The target is an LprI family lysozyme inhibitor from an unclassified Erwinia. Its binding site combines helical surfaces with two loops, and the binder is a 112-residue nanobody. All structures and binding outcomes are computed, not measured.

Target sequence: MKLSFTLLATIGMFFSCNSLASDLNITENSEVLDCISKYGEENAECFSNLNEKTERKLILSFDSKLTQISNFDYEKWWMGSQEQKEDMISSFKKNQNEWKIYRNDYCQIASTAAENTHSYAGSMLSCIINMNKKRIDEINMINP

Starting nanobody: EVQLVESGGGLVQAGGSLRLSCVASGITFTKFLTAWYRQPPGNERDWVATIEGKGAYYADSVKGRFTVSRDNAKNTLYLQMNSLEPEDTATYYCWDLINNIWGQGTLVTVSS

Co-folded model of the target and the binder:
């Protein structure tokens, strides 16, 4: 009967909208939008708390992985050595510092449309949060 | 280590002028969003002015009287405050969003 067609169309539209919005907008973040809706685009305290929260999660992920590498028995590698493990550790630290520079530059590029507007701070912070979440996933893929 | 240090506060008569400075160490200001906030005695911190990239914008209460600027060679953010009023009495802070760093503040007192 006619009810079955209406139900299927509604479900299809709902899933499509959610997936597309999430995947395309590095400068949009729901936590940042919540800060803006509650306190305005020029808020400092809400944005400062979100920045601290995302940076803490990234630091914890990096330190946890670094500890995992440091505790790994390098003799389990083919022809493994302490120097090879130490080089992995130093390269990982260097890579993380270079990635933070890349992230900041990337987010400035992505926020170009918001330049000279009250939306710039929210755009930058949204991008930083989203980039940090992706980096945490990348860090988790590194296995000694 | 990244630090922000405000200076240039003091006691000034109404109608007078002051220039505040915020010096950054450990980073370069040229690419970061920075802003001035102020905290009047016994009140919450209020937004004053923001400078980012190529633009500057102001709270309605200071528009036309205050000017924010940046000197990249000196790694310094400025707030030029003209036609000061007693209502401008506050501790003034600079903030860098990307590094999430506040300065310690500089006190401005405007006497009638």
């Amino acid at each position: 009967m006619k009810l079955s067609f209406t139900l299927l169309a509604t479900i299809g539209m709902f899933f499509s909208c959610n997936s597309l919005a999430s995947d395309l907008n590095i400068t949009e973040n729901s936590e940042v939008l919540d800060c803006i809706s509650k306190y305005g685009e020029e808020n400092a305290e809400c944005f400062s708390n979100l920045n601290e929260k995302t940076e803490r999660k990234l630091i914890l992920s990096f330190d946890s992985k670094l500890t995992q590498i440091s505790n790994f028995d390098y003799e389990k590698w083919w022809m493994g050595s302490q120097e090879q493990k130490e080089d992995m550790i130093s390269s990982f630290k260097k890579n993380q510092n270079e990635w933070k520079i890349y992230r900041n530059d990337y987010c400035q590029i992505a926020s170009t449309a918001a330049e000279n507007t009250h939306s710039y701070a929210g755009s930058m912070l949204s991008c930083i949060i989203n980039m940090n979440k992706k980096r945490i996933d990348e860090i988790n893929m590194i296995n000694p | 280590e990244v630090q922000l240090v405000e200076s240039g506060g003091g006691l000034v008569q109404a109608g007078g002028s002051l220039r505040l400075s915020c010096v950054a160490s450990g980073i370069t200001f040229t690419k970061f969003l920075t802003a001035w906030y102020r905290q009047p005695p016994g009140n919450e911190r209020d937004w004053v002015a923001t400078i980012e990239g190529k633009g500057a914008y102001y709270a309605d209460s200071v528009k036309g009287r205050f000017t924010v600027s940046r000197d990249n060679a000196k790694n310094t953010l400025y707030l030029q405050m003209n036609s000061l009023e007693p209502e401008d009495t506050a501790t003034y802070y600079c903030w860098d969003l990307i590094n999430n760093i506040w300065g310690q503040g500089t006190l401005v007192t405007v006497s009638s």

Numbering is sequential along each chain. Initially, the nanobody's CDR1 rests on target Tyr120 and Ala121, CDR2 follows the target loop from Glu115 to His118, and CDR3 reaches target Ser48, Asn51, Ala121 and Met124. Framework aromatics cover target Glu42 and Ala44. Each candidate adds mutations to the incumbent, the best nanobody so far, and is compared with it.

The first candidate carries Tyr57Arg and Ile98Trp. Tyr57 contacts target Thr117 and His118, and Ile98 touches target Met124. The pair is predicted to destabilize the complex and is dropped. Arg57 forms a salt bridge with target Glu42, and Trp98 adds target Asn104 and Gln108. Losing the His118 contact and binder Trp47's hydrogen bond to Glu42 may outweigh these gains.

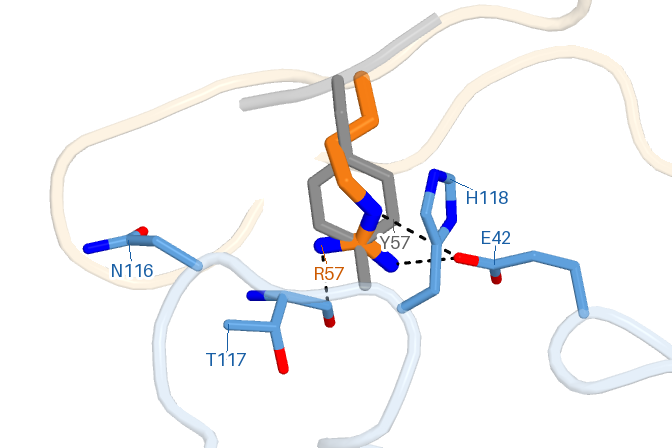
Tyr57Arg near target Glu42, Thr117 and His118, with the old side chain gray, the new one orange and target residues blue. Dashes in these pictures mark polar contacts in a single prediction; the text follows the consensus of the predictions, so the two can differ.

Leu33Ile and Leu97Val alter two leucines that both touch target Ala121. Given these mutations, the model expects diminished binding, and the incumbent stays. Both replacements keep the same partners, so the contacts do not explain the loss.

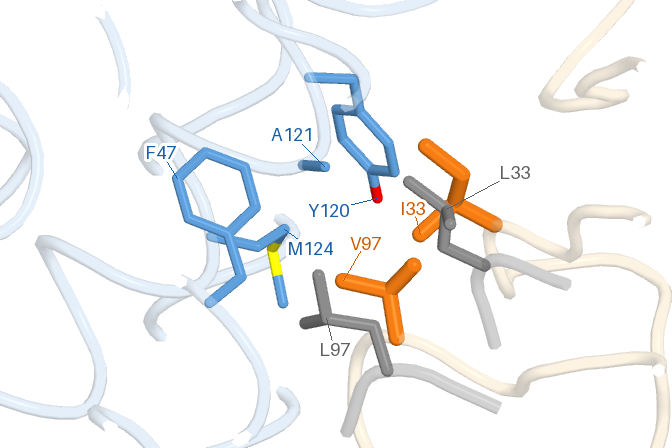
Leu97Val and Leu33Ile near target Phe47, Tyr120, Ala121 and Met124.

Leu33Phe, Lys54Ile and Gly55Arg come together. Leu33 lies against target Tyr120 and Ala121, while Lys54 grazes target Asn116 and the Gly55 backbone hydrogen-bonds to it. With these changes, predicted recognition deteriorates sharply, and the set is rejected. The nanobody cannot be placed reliably, so the cause remains unclear.

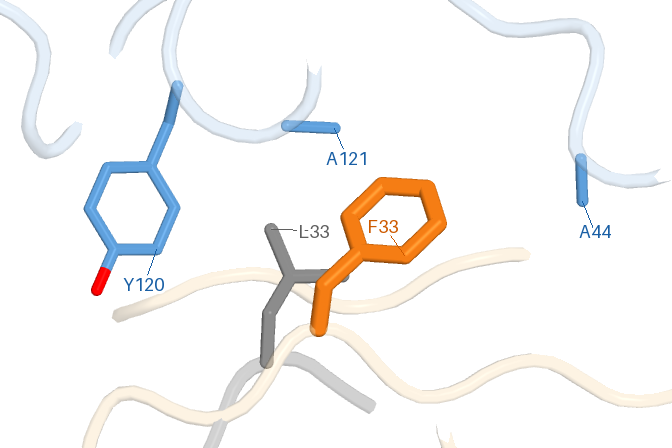
Leu33Phe with target Ala44, Tyr120 and Ala121.

Tyr57Asn and Ile98Val shrink the side chains beside target Thr117 and Met124, respectively. Swapped into the incumbent, they leave predicted binding about the same and are not kept. Asn57 touches target His118 but lacks the bond to Thr117, and Val98 shifts to target Asn104 and Ile128. Gains and losses may roughly cancel.

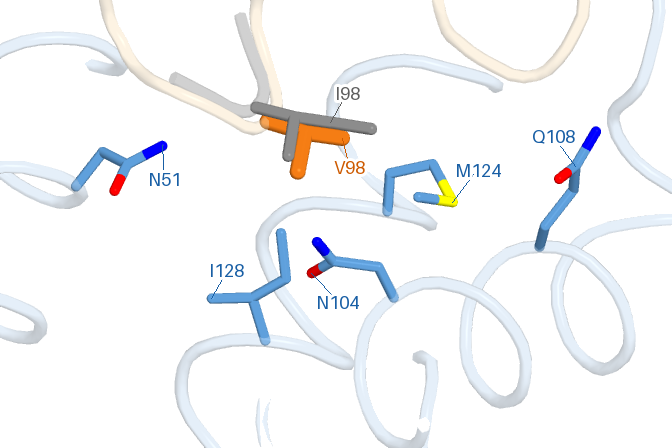
Ile98Val among target Asn104, Met124 and Ile128.

Thr50Val and Gly55Pro change CDR2, where Thr50 lightly touches target Glu42 and Gly55 bonds to target Asn116. The modelled complex is destabilized, and the incumbent stands. Pro55 still touches Asn116, but the hydrogen bonds to it from binder positions 55 and 52 disappear. Proline lacks a backbone NH and restricts the chain, which may distort this turn.

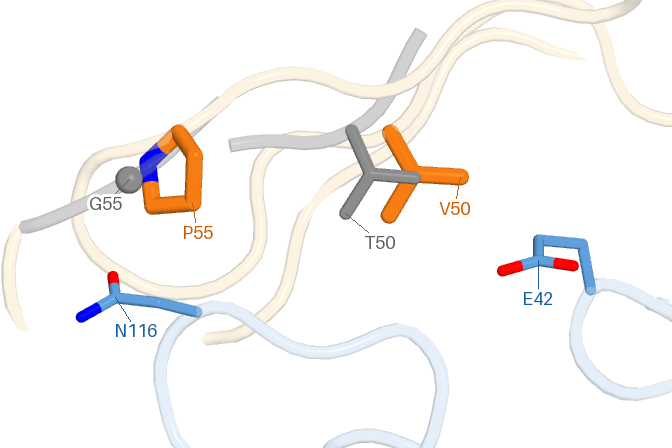
Gly55Pro and Thr50Val with target Glu42 and Asn116.

Glu52Gln and Gly53Pro also lie in CDR2. Binder Glu52 touches target Glu115 and Tyr120 and bonds to the target Asn116 backbone, while Gly53 has no persistent contact. The model expects improved binding, and this candidate becomes the incumbent. Gln52 bonds to the backbones of target Asn116 and Thr117, and Pro53 rests on Tyr120. Removing a negative charge beside Glu115 and adding a nonpolar ring could both help.

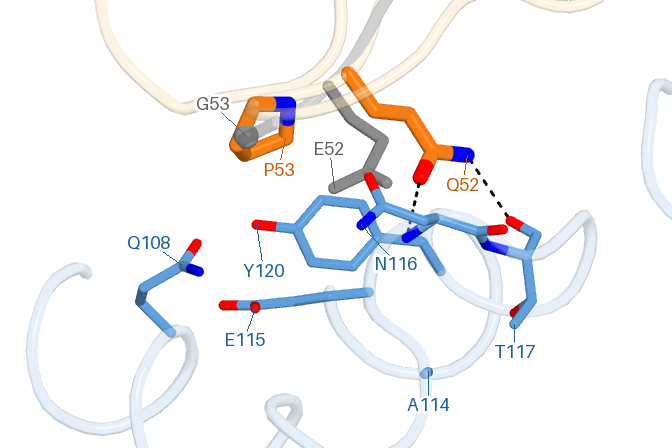
Glu52Gln and Gly53Pro beside target Glu115, Asn116, Thr117 and Tyr120.

Phe32Tyr and Lys54Arg follow. Phe32 in CDR1 now touches target Asn104, and the Lys54 backbone bonds to target Asn116. With both made, recognition is predicted to improve, and they are carried forward. Tyr32 hydrogen-bonds to target Asp105 and adds contact with target Gln108, Tyr120 and Met124, while Arg54 forms a salt bridge with target Glu115. Either the broader ring contact or the polar pairing with these acids could explain the gain.

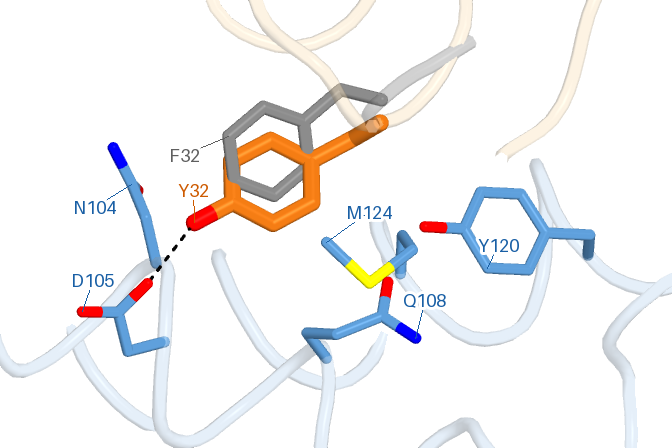
Phe32Tyr among target Asn104, Asp105, Gln108, Tyr120 and Met124.

The next candidate combines Thr30Ser, Thr50His and Tyr57Asn. Thr30 has no steady partner, Thr50 grazes target Glu42, and Tyr57 now bonds to the target Asn116 backbone. Together they boost predicted binding and enter the incumbent. His50 lies against Glu42, Asn57 preserves the backbone bond, and Ser30 remains unengaged. The longer reach of histidine is a plausible contributor, though it is not tested alone.

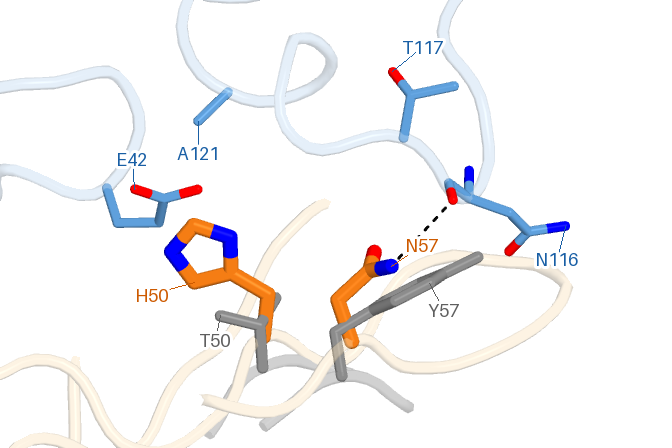
Tyr57Asn and Thr50His near target Glu42, Asn116 and Thr117.

Gly55Ser and Leu97Pro replace residues whose backbones bond to target Asn116 and Asn51, respectively; Leu97 also touches target Ala121. The pair destabilizes the computed complex and is discarded. Both positions still bond to those partners, but Pro97 leaves Ala121, and binder Gln52 and Asn57 lose their bonds to Asn116. Reduced nonpolar contact and a disturbed CDR2 network may share responsibility.

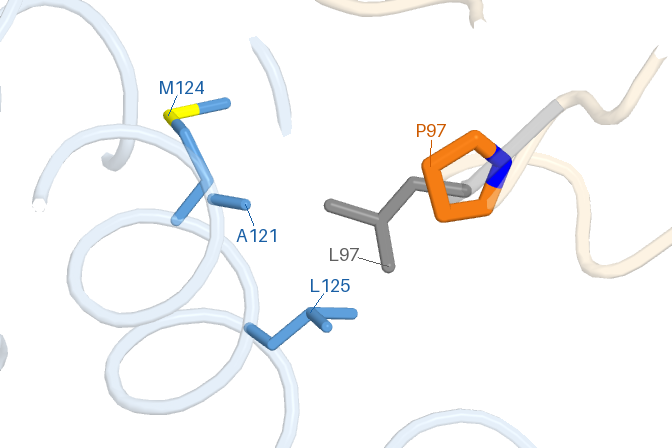
Leu97Pro near target Ala121, Met124 and Leu125.

Tyr32Asn and Trp95Phe replace two aromatic residues. Tyr32 bonds to target Asp105 and covers target Asn104, Gln108 and Met124, while Trp95 in CDR3 lies on target Ala44 and Ser48. The model expects greatly diminished binding, and the pair is rejected. Asn32 bonds to Gln108 instead of Asp105 and leaves Asn104, and Phe95 only skims Ser48. The smaller side chains probably cover these helical surfaces less well.

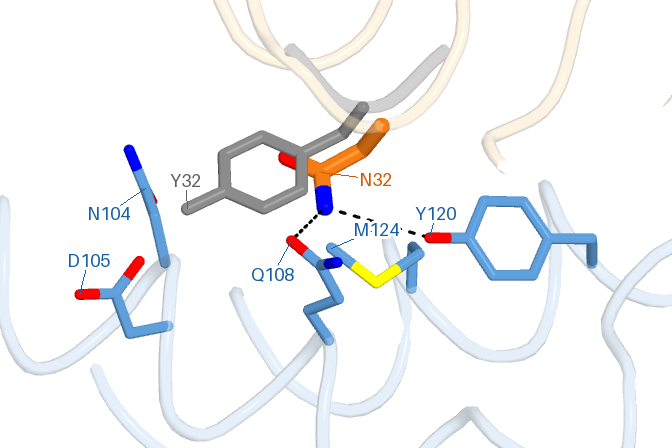
Tyr32Asn among target Asn104, Asp105, Gln108, Tyr120 and Met124.

His50Thr and Pro53Ile alter the residues resting on target Glu42 and Tyr120. Predicted recognition deteriorates, so neither is kept. Thr50 scarcely reaches Glu42, and Ile53 leaves Tyr120 for marginal contact with target Gln108 and Glu115. This suggests that at least one of the displaced rings provides useful packing.

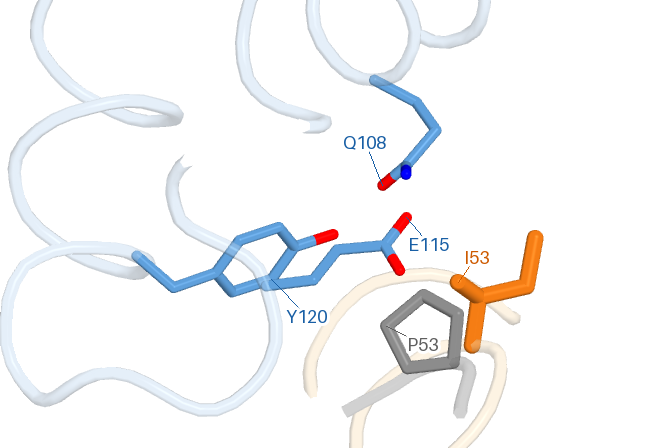
Pro53Ile with target Gln108, Glu115 and Tyr120.

Tyr32Pro is paired with Gln52Glu. Tyr32 occupies the patch around target Asp105 and Gln108, while Gln52 bonds to the backbones of target Asn116 and Thr117. Swapped in, the two severely impair predicted binding, so the incumbent remains. Pro32 only brushes Gln108, and binder Glu52 loses the Thr117 bond and again meets target Glu115. The missing aromatic ring and renewed charge repulsion are likely causes.

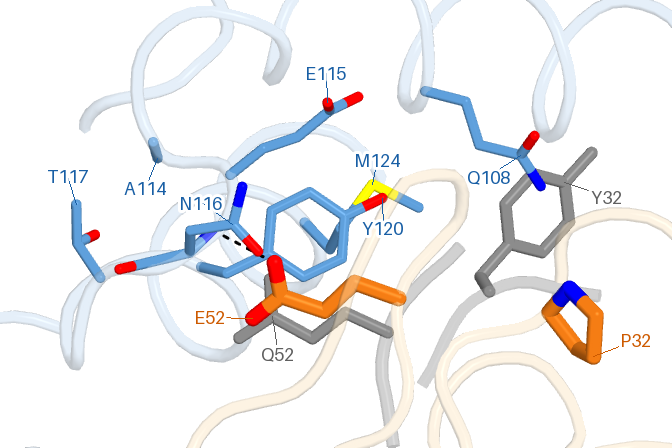
Gln52Glu and Tyr32Pro near target Gln108, Glu115, Thr117 and Met124.

Tyr32Phe, Arg54Lys and Ala56Val come next. Tyr32 bonds to target Asp105, Arg54 pairs with target Glu115, and Ala56 has no lasting contact. The stability of the modelled complex is essentially unchanged, and the incumbent is retained. Phe32 loses the Asp105 bonds but still covers target Asn104, Gln108 and Met124. Lys54 keeps the salt bridge and adds a backbone bond to target Asn116, and Val56 stays unengaged. The ring at position 32 may matter more than its hydroxyl, although Lys54 could be masking a loss.

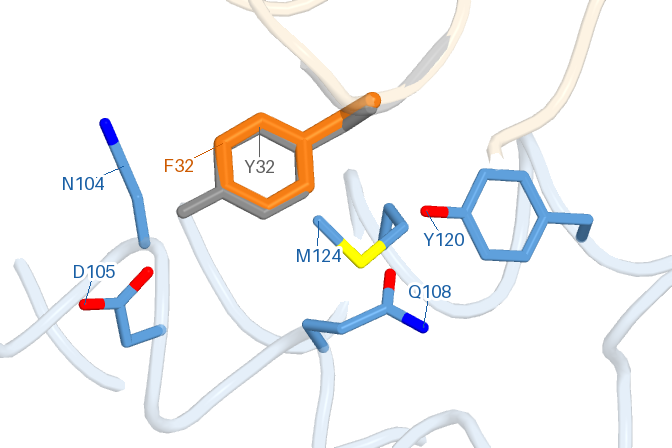
Tyr32Phe among target Asn104, Asp105, Gln108 and Met124.

Lys31Leu and Leu33Asp change CDR1, where Lys31 now forms a salt bridge with target Asp105 and Leu33 lies against target Tyr120 and Ala121. They strongly destabilize the computed complex and are dropped. Leu31 only grazes target Gln108 and Tyr120, and Asp33 loses Ala121. Removing a salt bridge and placing a charge against a largely nonpolar patch could both be costly.

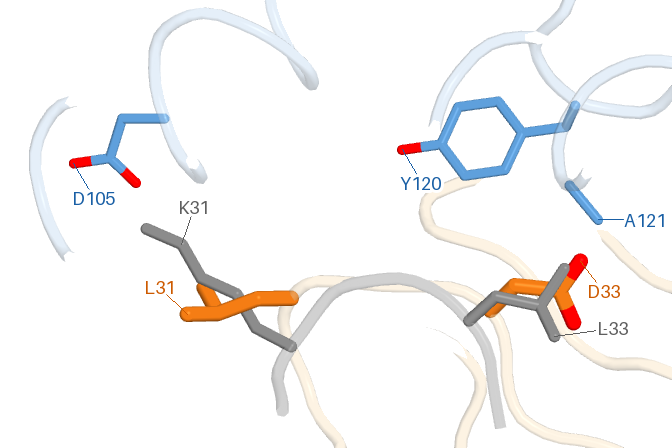
Leu33Asp and Lys31Leu near target Asp105, Tyr120 and Ala121.

Leu33Val, Leu97Thr and Ile98Val shorten three side chains. Both leucines touch target Ala121, and Ile98 now touches target Ile128. Given these mutations, expected binding is diminished, and they are not kept. Val98 retains Ile128, but neither Val33 nor Thr97 reaches Ala121. Leucine's shape may suit this spot, since the earlier isoleucine and valine pair also fares worse despite keeping the contact.

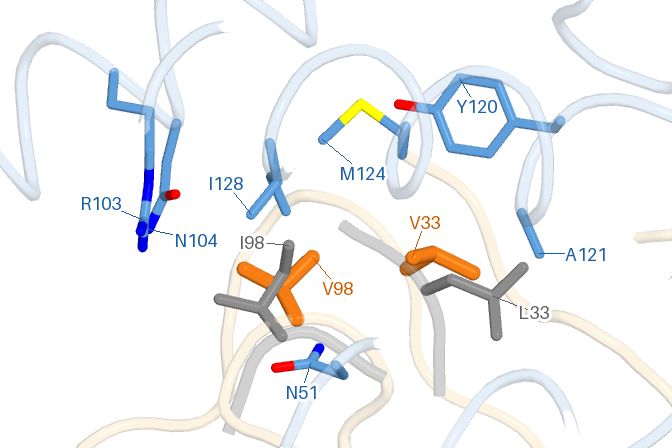
Ile98Val and Leu33Val near target Asn51, Tyr120, Ala121 and Ile128.

Lys31Arg, Tyr32Asp and Leu33Ile replace consecutive CDR1 residues. The first two engage target Asp105, and the third rests on target Tyr120 and Ala121. Should all three be made, recognition is predicted to deteriorate greatly, so the incumbent stands. Arg31 turns to target Gln108, Asp32 hardly touches the target, and Ile33 keeps its partners. Losing the ring and placing an acid near Asp105 are plausible causes.

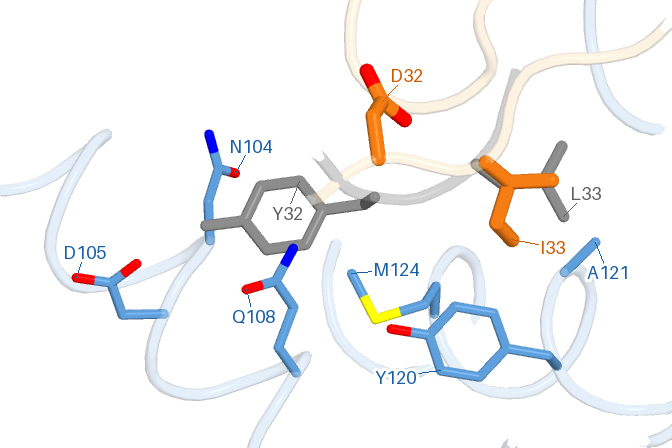
Tyr32Asp and Leu33Ile near target Asp105, Gln108, Tyr120 and Ala121.

Tyr32Arg accompanies Asn100Arg. Tyr32 spans target Asn104, Asp105, Gln108 and Met124, while Asn100 in CDR3 bonds to both the side chain and backbone of target Ser48. The pair sharply impairs predicted binding and is rejected. Arg32 and Arg100 form salt bridges with target Asp105 and Glu52, respectively, but the Ser48 bonds vanish and binder Lys31 loses its own bridge to Asp105. The new charge pairs apparently cannot replace the ring and the hydrogen bonds.

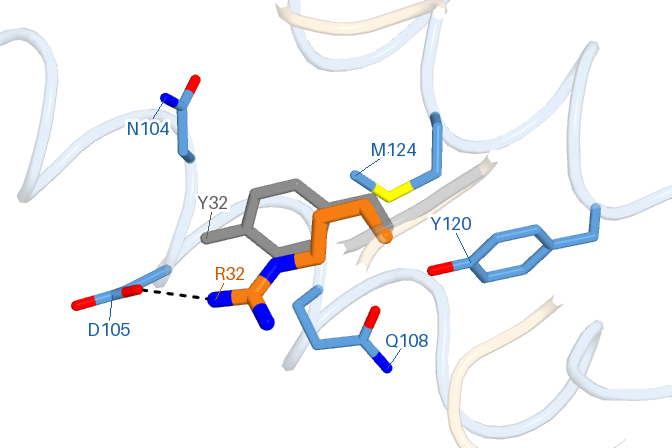
Tyr32Arg among target Asn104, Asp105, Gln108 and Met124.

The best design overall carries Thr30Ser, Phe32Tyr, Thr50His, Glu52Gln, Gly53Pro, Lys54Arg and Tyr57Asn. It is predicted to bind far better than the starting nanobody, and its interface is modelled with confidence.

Final nanobody: EVQLVESGGGLVQAGGSLRLSCVASGITFSKYLTAWYRQPPGNERDWVAHIQPRGANYADSVKGRFTVSRDNAKNTLYLQMNSLEPEDTATYYCWDLINNIWGQGTLVTVSS

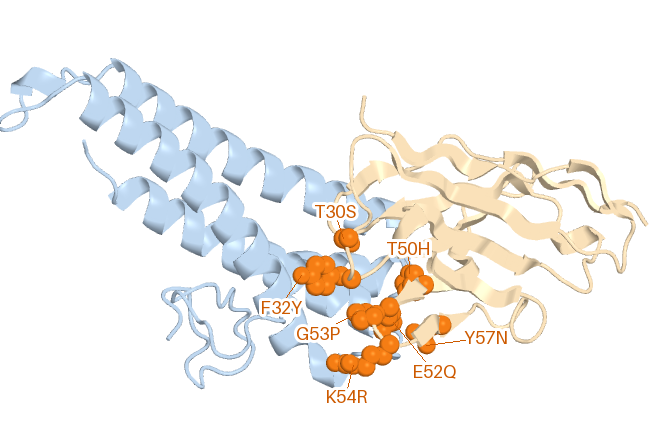
The final complex, with the target pale blue, the binder pale orange and side chains that differ from the start as orange spheres.

In CDR1, the predictions favor an aromatic ring at position 32 over target Asn104, Gln108 and Met124, flanked by Lys31 facing target Asp105 and Leu33 on target Tyr120 and Ala121. In CDR2, they favor His50 against target Glu42, a neutral Gln52 bonding to the target loop backbone, Pro53 on target Tyr120, arginine or lysine at 54 for target Glu115, and Gly55 beside target Asn116, to which binder Asn57 also bonds. In CDR3, they favor keeping Trp95 and Asn100 at target Ser48 and Leu97 on target Ala121. Framework Tyr37, Trp47 and Trp102 complete the interface but are never varied.

Because every candidate combines mutations, these preferences are inferences. The predictions argue against acids at binder positions 32, 33 and 52, nonaromatic residues at 32, replacements for Gly55 or the two leucines, and new salt bridges gained at the expense of existing packing and hydrogen bonds.